Mutating a nanobody against a Pseudomonas DUF2635 domain-containing protein

The site on this target, a DUF2635 domain-containing protein from Pseudomonas, posed a problem of mixed chemistry. Its aromatic rings, prolines and short hydrophobic strand lay among acidic and basic side chains, so a binder had to cover nonpolar surface while leaving nearby charges solvated or paired.

Target sequence: MTQQFIKPAREDLVVRRPENFKQLPAAGDTVTWSPFWQKRLDEGSIVKAEPVPKNAPQVKPQASLGSGKPASPEVTE

Starting nanobody sequence: QVQLQESGGGLVQAGGSLRLSCAAAGRTSGIDGEGWFRQAPGKEREFVGTMLLFDGSTYYADSVKGRFIISRDNAKNTVYLQMNSLKPEDTAVYYCAAFLFVTPPDGDPGYWGQGTQVTVSS

Backbone model:
Amino acid sequence: MTQQFIKPAREDLVVRRPENFKQLPAAGDTVTWSPFWQKRLDEGSIVKAEPVPKNAPQVKPQASLGSGKPASPEVTE
Amino acid sequence: QVQLQESGGGLVQAGGSLRLSCAAAGRTSGIDGEGWFRQAPGKEREFVGTMLLFDGSTYYADSVKGRFIISRDNAKNTVYLQMNSLKPEDTAVYYCAAFLFVTPPDGDPGYWGQGTQVTVSS
Repeated sequence: MTQQFIKPAREDLVVRRPENFKQLPAAGDTVTWSPFWQKRLDEGSIVKAEPVPKNAPQVKPQASLGSGKPASPEVTE
Repeated sequence: QVQLQESGGGLVQAGGSLRLSCAAAGRTSGIDGEGWFRQAPGKEREFVGTMLLFDGSTYYADSVKGRFIISRDNAKNTVYLQMNSLKPEDTAVYYCAAFLFVTPPDGDPGYWGQGTQVTVSS
């Protein structure tokens, strides 16, 4: 069987599985690859991604690790 | 906008068969699939199966696989659920649905019929 880890292409897309109509988590999940998922990939609704190891130790949390983005807008107003 | 009307529910003996119909009107190009859910008293609504519109592929819940068959009559815009080898645990209100599998955050994921009661007696 062919398993592929995918996630919604954007965090604001809601993508549901055809086999149970349940929402794909924004962080992604593993699915059995099918023409349904190929169509979602071709249309740009999902992307292939790397799975987070299920039981492996967390690779160093990368929380708030730098980017060019502003830190937080919380203090305005 | 899709309007769905179910028919064909009723009372049937265990081991029997029943065919549900779902007539769709006002179909848009945004609908990805058509199919069926069911809800037994006191339980959450449960996926039964779907047919994908783009290629006719079907998916079924494990509890009905091999016993239920989804088919479609494109000329009538009608989807059918053929239920065979019915068991008392198949008793539920069956809902026809037309789905979008990808929506924006506040987009409606689907259109639902009013439901039709299926009762399977032992």

All structures and outcomes here were computed, and none was checked by experiment. Residues are numbered sequentially along each chain, without an antibody numbering scheme.

In the starting model, the binder's CDR3 ran along the target strand, with backbone hydrogen bonds from Phe101 to target Arg16 and from Thr103 to target Val14. Framework and CDR3 side chains gathered around target Phe21, while CDR2 reached target Pro18 and the helix carrying Phe36. Each variant was made from and compared with the reference, meaning the best design up to that point.

1. With L52W+F54D+V102F, the binder was predicted to bind far less tightly. In CDR2, Leu52 and Phe54 had covered target Phe36, and in CDR3, Val102 had sat against target Leu13, Val15 and Ser45. The variant could not be placed reliably on the target. Crowding by the larger rings at 52 and 102 was plausible, but no single mutation could be blamed. The starting design remained the reference.

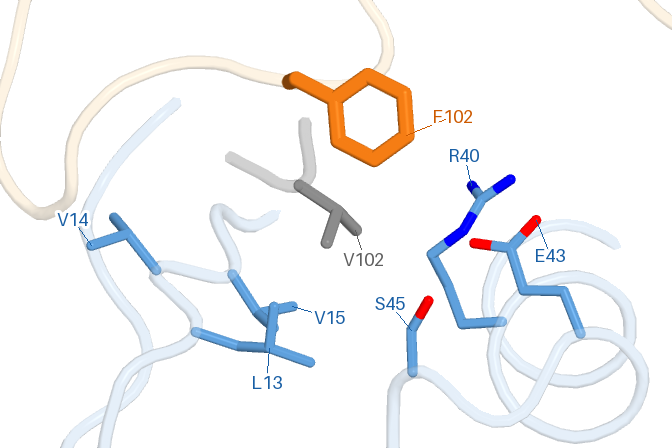
V102F near target Leu13, Val15 and Ser45, with the variant laid onto the earlier pose, the old side chain in gray, the new one in orange and target residues in blue. These views use one predicted model apiece and draw its polar contacts as dashes; the discussion ignores those that don't recur across predictions.

2. For the T50F variant, predicted binding deteriorated. Thr50 in CDR2 had only grazed target Pro18, and phenylalanine made fuller contact. However, framework Phe37 lost target Phe21 and framework Phe47 lost target Asn20, suggesting that the added bulk displaced neighboring packing. Threonine was kept.

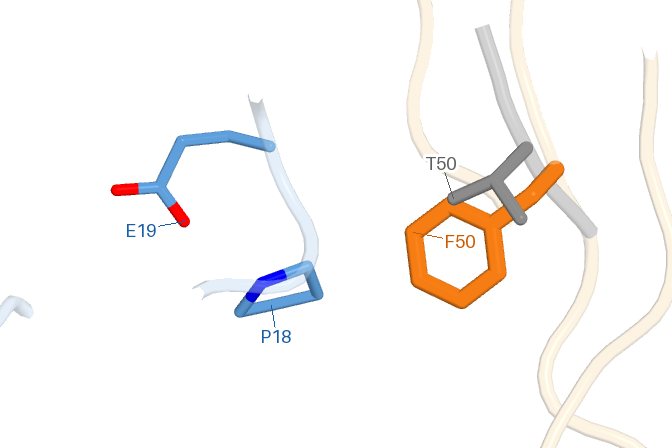
T50F beside target Pro18 and Glu19.

3. In the model, F54D+P109Y seemed inconsequential for binding. Asp54 gave up the ring's contacts with target Pro35 and Phe36 but stayed against Lys39 and formed a salt bridge with it. Tyr109 in CDR3 touched target Arg16 and Phe21, as proline had. A charge pair may have compensated for lost hydrophobic contact, but neither mutation was carried forward.

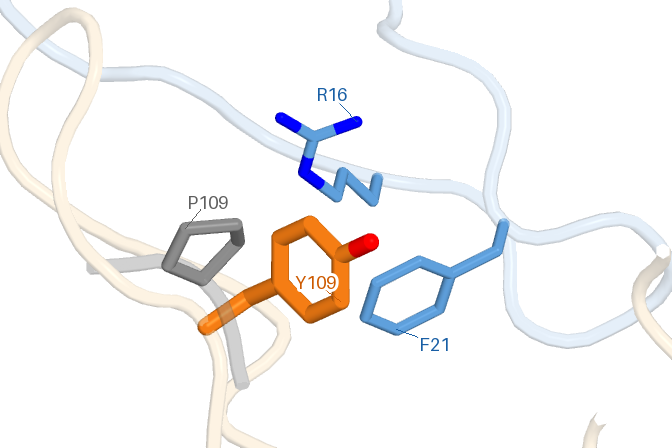
P109Y beside target Arg16 and Phe21.

4. With Y59R+F101M+P104S, the binder was expected to bind less tightly. Tyr59 in CDR2 had rested on target Pro18 and Glu19, while Phe101 had nestled among target Arg16, Arg17, Pro18, Phe21 and Phe36. Binder Pro104 had been peripheral. No dependable pose emerged, so the cost of exchanging flat rings for flexible chains could only be inferred. The reference was unchanged.

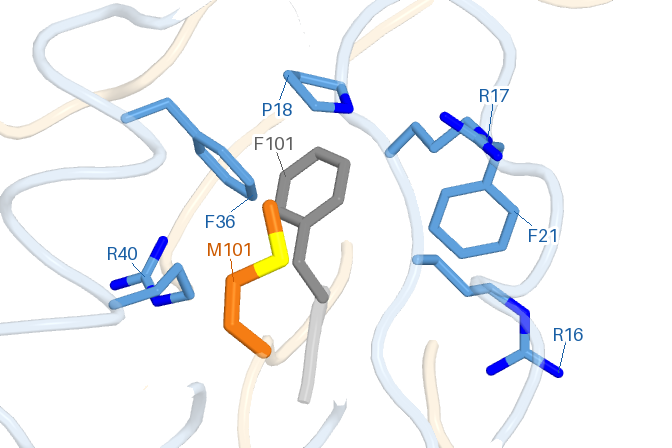
F101M among target Arg16, Pro18, Phe21 and Phe36, with the variant laid onto the earlier pose.

5. For the S29F+P104L+P105R variant, computed binding improved. Pro105 in CDR3 had leaned on target Asp12, whereas Arg105 made a backbone-to-backbone hydrogen bond with it. Proline lacks an amide hydrogen and restricts the chain, so replacing it may have extended the pairing along the target strand. Leu104 only skimmed the target, Phe29 in CDR1 made no lasting contact, and binder Val102 lost contact with target Leu13 in this model. The effects were not separated, and all three mutations entered the new reference.

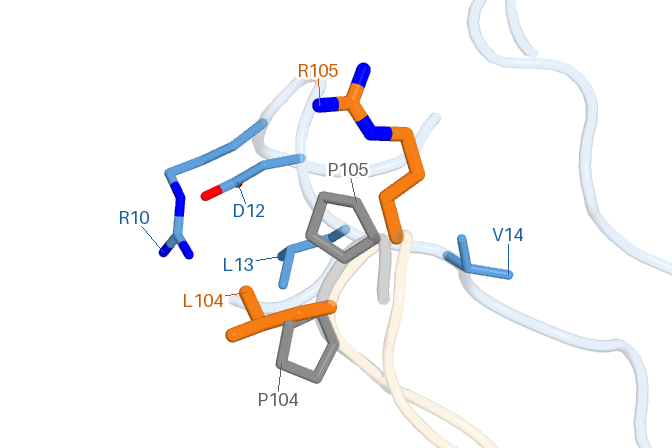
P105R and P104L beside target Arg10, Asp12, Leu13 and Val14.

6. L100N, when placed in the reference, was predicted to favor binding. Both leucine and asparagine at this CDR3 position only brushed target Phe21, so the contacts did not explain the gain. This variant became the reference.

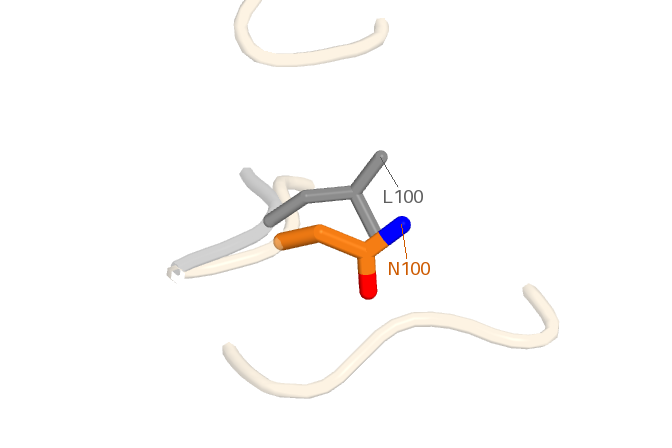
L100N, with no target residue close enough to be drawn.

7. With L104E, the modelled binder appeared to bind about as tightly. Leu104 had lightly touched target Arg10, Asp12 and Leu13. Glutamate formed a salt bridge with target Arg10 but also approached the negative Asp12, so attraction and repulsion may have cancelled. Leucine stayed.

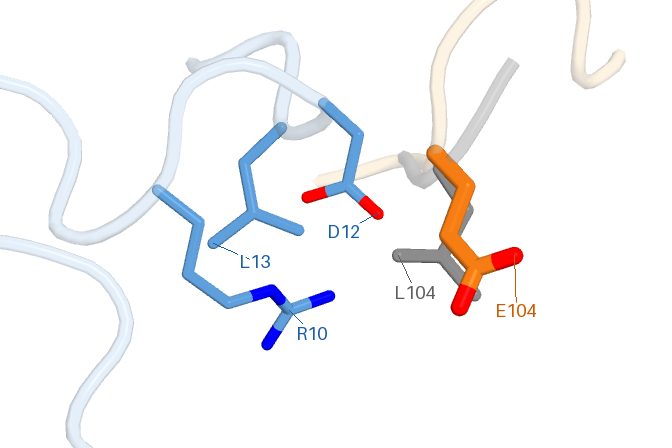
L104E beside target Arg10, Asp12 and Leu13.

8. For the D32S+F101L+L104F variant, predicted binding weakened. Ser32 in CDR1 lost a marginal contact with target Arg40, while Phe104 settled against target Asp12 and Leu13. Leu101 kept the backbone hydrogen bond and most of the ring's neighbors but no longer reached target Arg17. Elsewhere, binder Leu52 gained target Pro18 and binder Pro109 lost target Phe21. Leucine may have filled the space at 101 less well, although the other mutations could have contributed. None was retained.

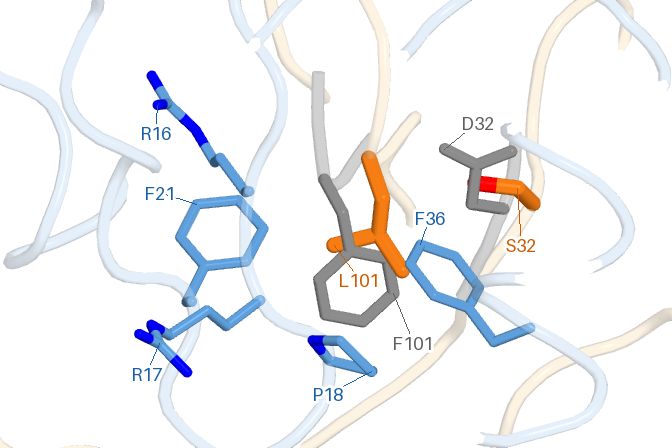
F101L and D32S with target Arg16, Arg17, Pro18, Phe21 and Phe36, the old binder laid onto the new pose.

9. F99S+F101L seemed strongly unfavorable to computed binding. Phe99 and Phe101 in CDR3 had both pressed against target Phe21, and without them no reliable pose was found. Because Leu101 had been compatible with a defined pose in variant 8, the further loss probably reflected the small, polar serine at 99, alone or in combination. The reference stood.

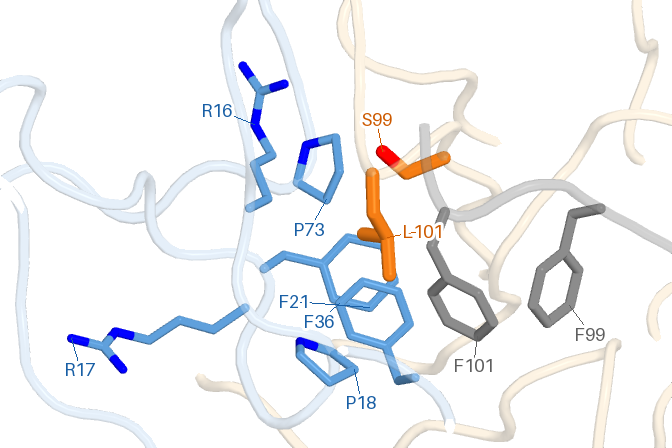
F101L and F99S with target Arg16, Pro18, Phe21 and Phe36.

10. With F54N+F99M+F101G, the binder was predicted to bind much less tightly. These mutations removed the rings that had faced the target helix, target Phe21 and the surface between them, and the variant's placement was uncertain. Glycine has no side chain and loosens the backbone, so it may have both left a cavity and unsettled CDR3. The variant was discarded.

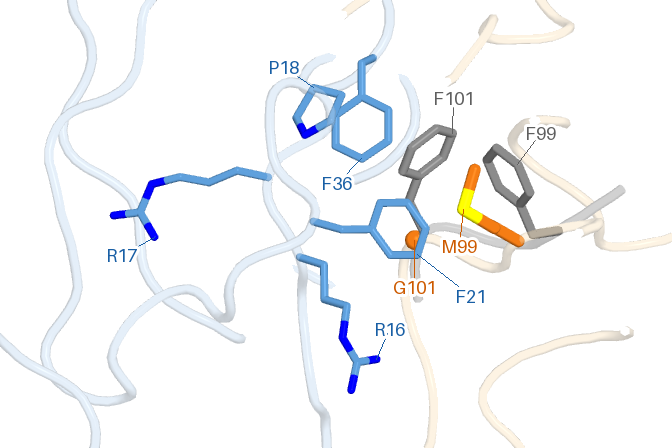
F101G and F99M with target Arg16, Pro18, Phe21 and Phe36.

11. For the F101L+V102Y variant, expected binding deteriorated sharply. Val102 had fitted against target Leu13, Val15 and Ser45, next to the central Phe101 of the binder, and no trustworthy pose showed what replaced those contacts. As in variant 1, an aromatic residue at 102 accompanied a large loss, suggesting limited room there. Neither mutation was kept.

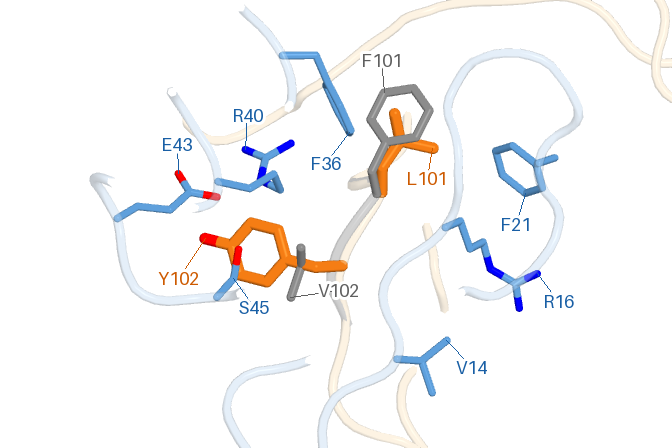
F101L and V102Y with target Val14, Phe21, Phe36, Glu43 and Ser45.

12. Placed in the reference, D32R+F101L was modelled as unfavorable to binding. Asp32 had hardly reached target Arg40. Arg32 formed a salt bridge with target Glu43 but also lay against Arg40, bringing positive charges together. Leu101 again missed target Arg17, and binder Phe47 and Pro109 lost target Phe21, although Leu52 gained target Pro18. The new salt bridge apparently could not offset the repulsion, the missing ring or both, and the reference was retained.

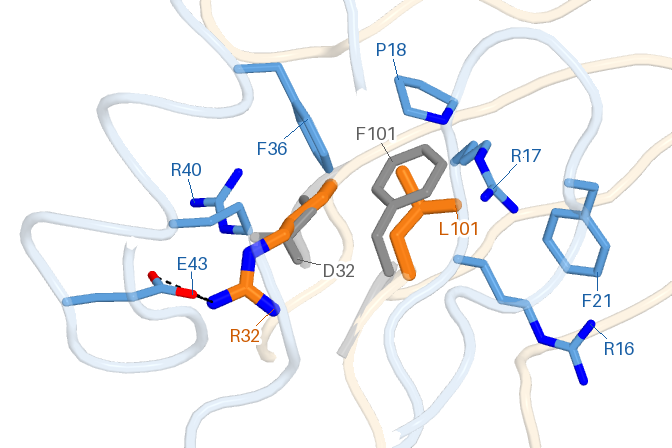
F101L and D32R with target Phe21, Phe36, Arg40 and Glu43.

13. With D55R+F101L, the binder was computed to bind less tightly. Arg55 in CDR2 made fuller contact with target Pro35 than aspartate had, but neighboring Phe54 lost target Phe36. Leu101 came with the same shifts as before, including lost contact with target Arg17. Its recurrence in variants with weaker predictions pointed to a preference for phenylalanine, though F101L was never tried alone. This pair was also dropped.

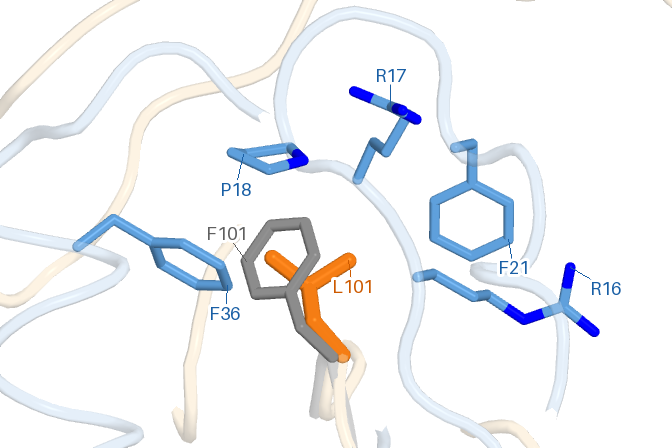
F101L among target Arg16, Arg17, Pro18, Phe21 and Phe36.

14. For the Y59E+V102L variant, predicted binding fell steeply. Glu59 still touched target Pro18 and Glu19, but it put an acid in place of a ring beside an acidic residue. Leu102 kept target Leu13 and Ser45 and lost Val15, hinting that valine's compact shape mattered, while binder Leu52 gained target Pro18. Either mutation could have driven the decline, and neither was adopted.

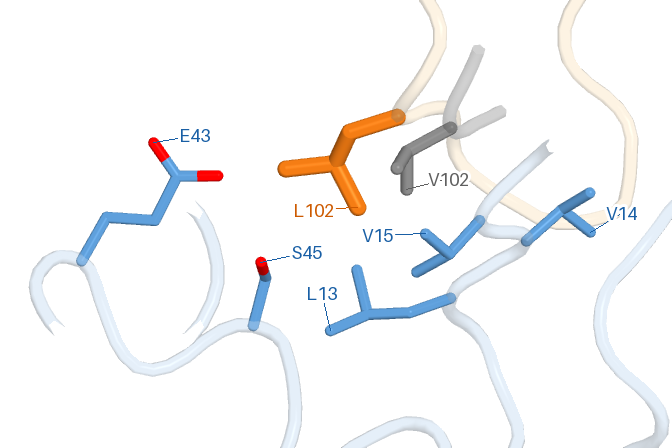
V102L near target Leu13, Val15 and Ser45, with the old binder laid onto the new pose.

15. T103L seemed to make little difference to predicted binding. Leu103 preserved the backbone hydrogen bond with target Val14 and added nonpolar contact with that residue, while binder Pro109 lost target Phe21. The position appeared to tolerate a larger hydrophobic side chain, but the reference did not change.

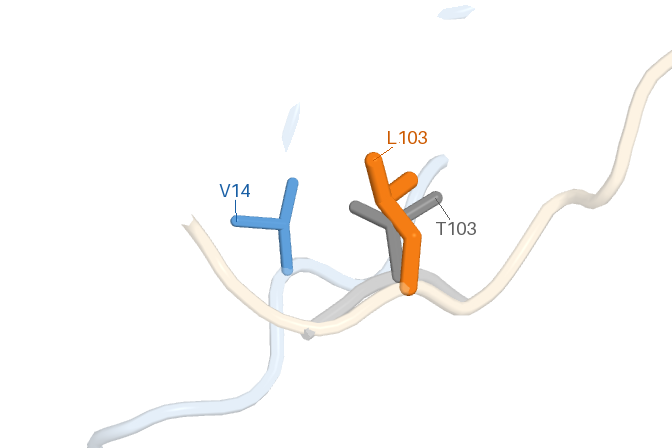
T103L beside target Val14.

16. With F99Y+T103I, the binder was predicted to bind more tightly. Tyr99 kept an aromatic ring against target Phe21, and Ile103 added packing against target Val14 while holding the backbone hydrogen bond. Isoleucine is beta-branched like threonine and favors an extended strand, which might explain the contrast with leucine, but Tyr99 could equally have contributed. Binder Phe101 lost target Arg17 and binder Pro109 lost target Phe21, so those losses alone were unlikely to explain the earlier Leu101 results. This variant became the reference.

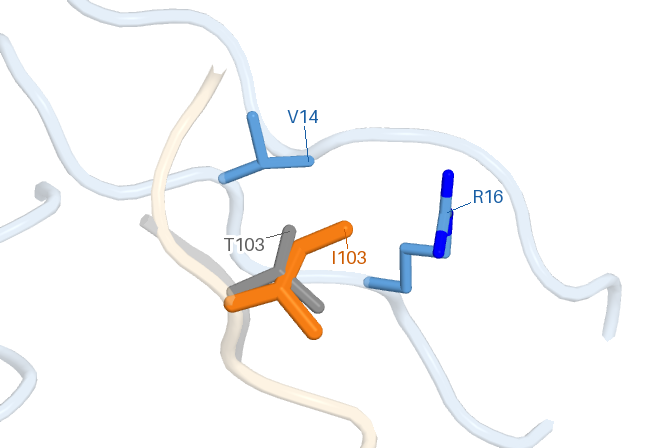
T103I beside target Val14 and Arg16.

17. For the I103M+L104N+R105H variant, modelled binding deteriorated. Met103 and Asn104 kept the contacts of the residues they replaced. In the reference, Arg105 had hydrogen-bonded to the backbones of target Glu11 and Asp12 and lain against Asp12 and Val14, whereas His105 retained only the packing against Asp12. The lost hydrogen bonds offered the likeliest explanation, though R105H was not isolated. The mutations were not kept.

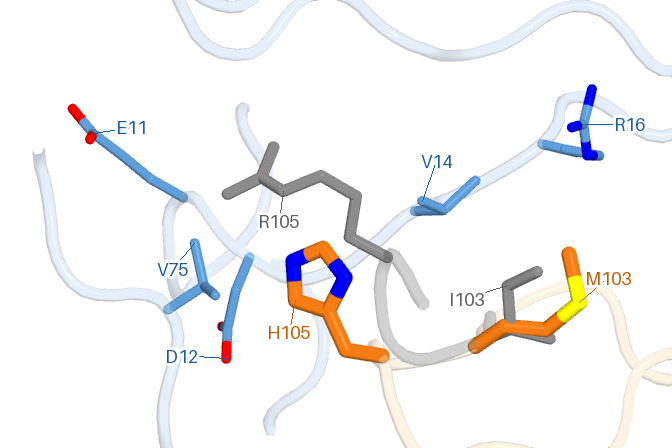
I103M and R105H with target Glu11, Asp12, Val14 and Arg16.

The best design overall was variant 16, carrying S29F+F99Y+L100N+T103I+P104L+P105R. It was predicted to bind far better than the starting nanobody, with moderate confidence in its modelled interface.

Final nanobody sequence: QVQLQESGGGLVQAGGSLRLSCAAAGRTFGIDGEGWFRQAPGKEREFVGTMLLFDGSTYYADSVKGRFIISRDNAKNTVYLQMNSLKPEDTAVYYCAAYNFVILRDGDPGYWGQGTQVTVSS

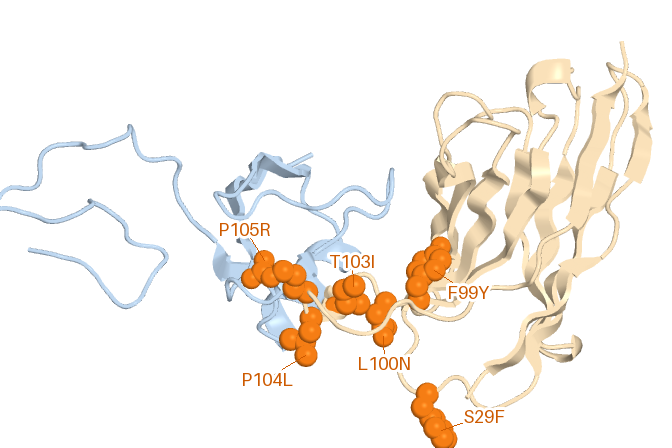
The whole final complex, with the target in pale blue, the binder in pale orange and side chains that differ from the start as orange spheres.

Taken together, the predictions favored an aromatic center flanked by backbone pairing. At the center, binder Phe101 lay among target Arg16, Pro18, Phe21 and Phe36, while a ring at binder position 99 joined framework Phe37 and Phe47 around target Phe21. In CDR2, Tyr59 covered target Pro18 and Glu19, and Leu52 and Phe54 met the helix, although aspartate at 54 was tolerated alongside P109Y. Along the target strand, the favored binder had compact valine at 102, hydrophobic isoleucine at 103 and arginine at 105, hydrogen-bonded to the backbone of the adjoining target loop. Asparagine was preferred to leucine at 100 for reasons the contacts did not reveal.

The predictions argued against a bulky ring at binder position 50 and, on the evidence of combined mutations, against removing the rings at 59, 99 or 101 or enlarging residue 102. New salt bridges brought no net predicted gain in the variants that formed them, where each came with lost packing or a nearby like charge.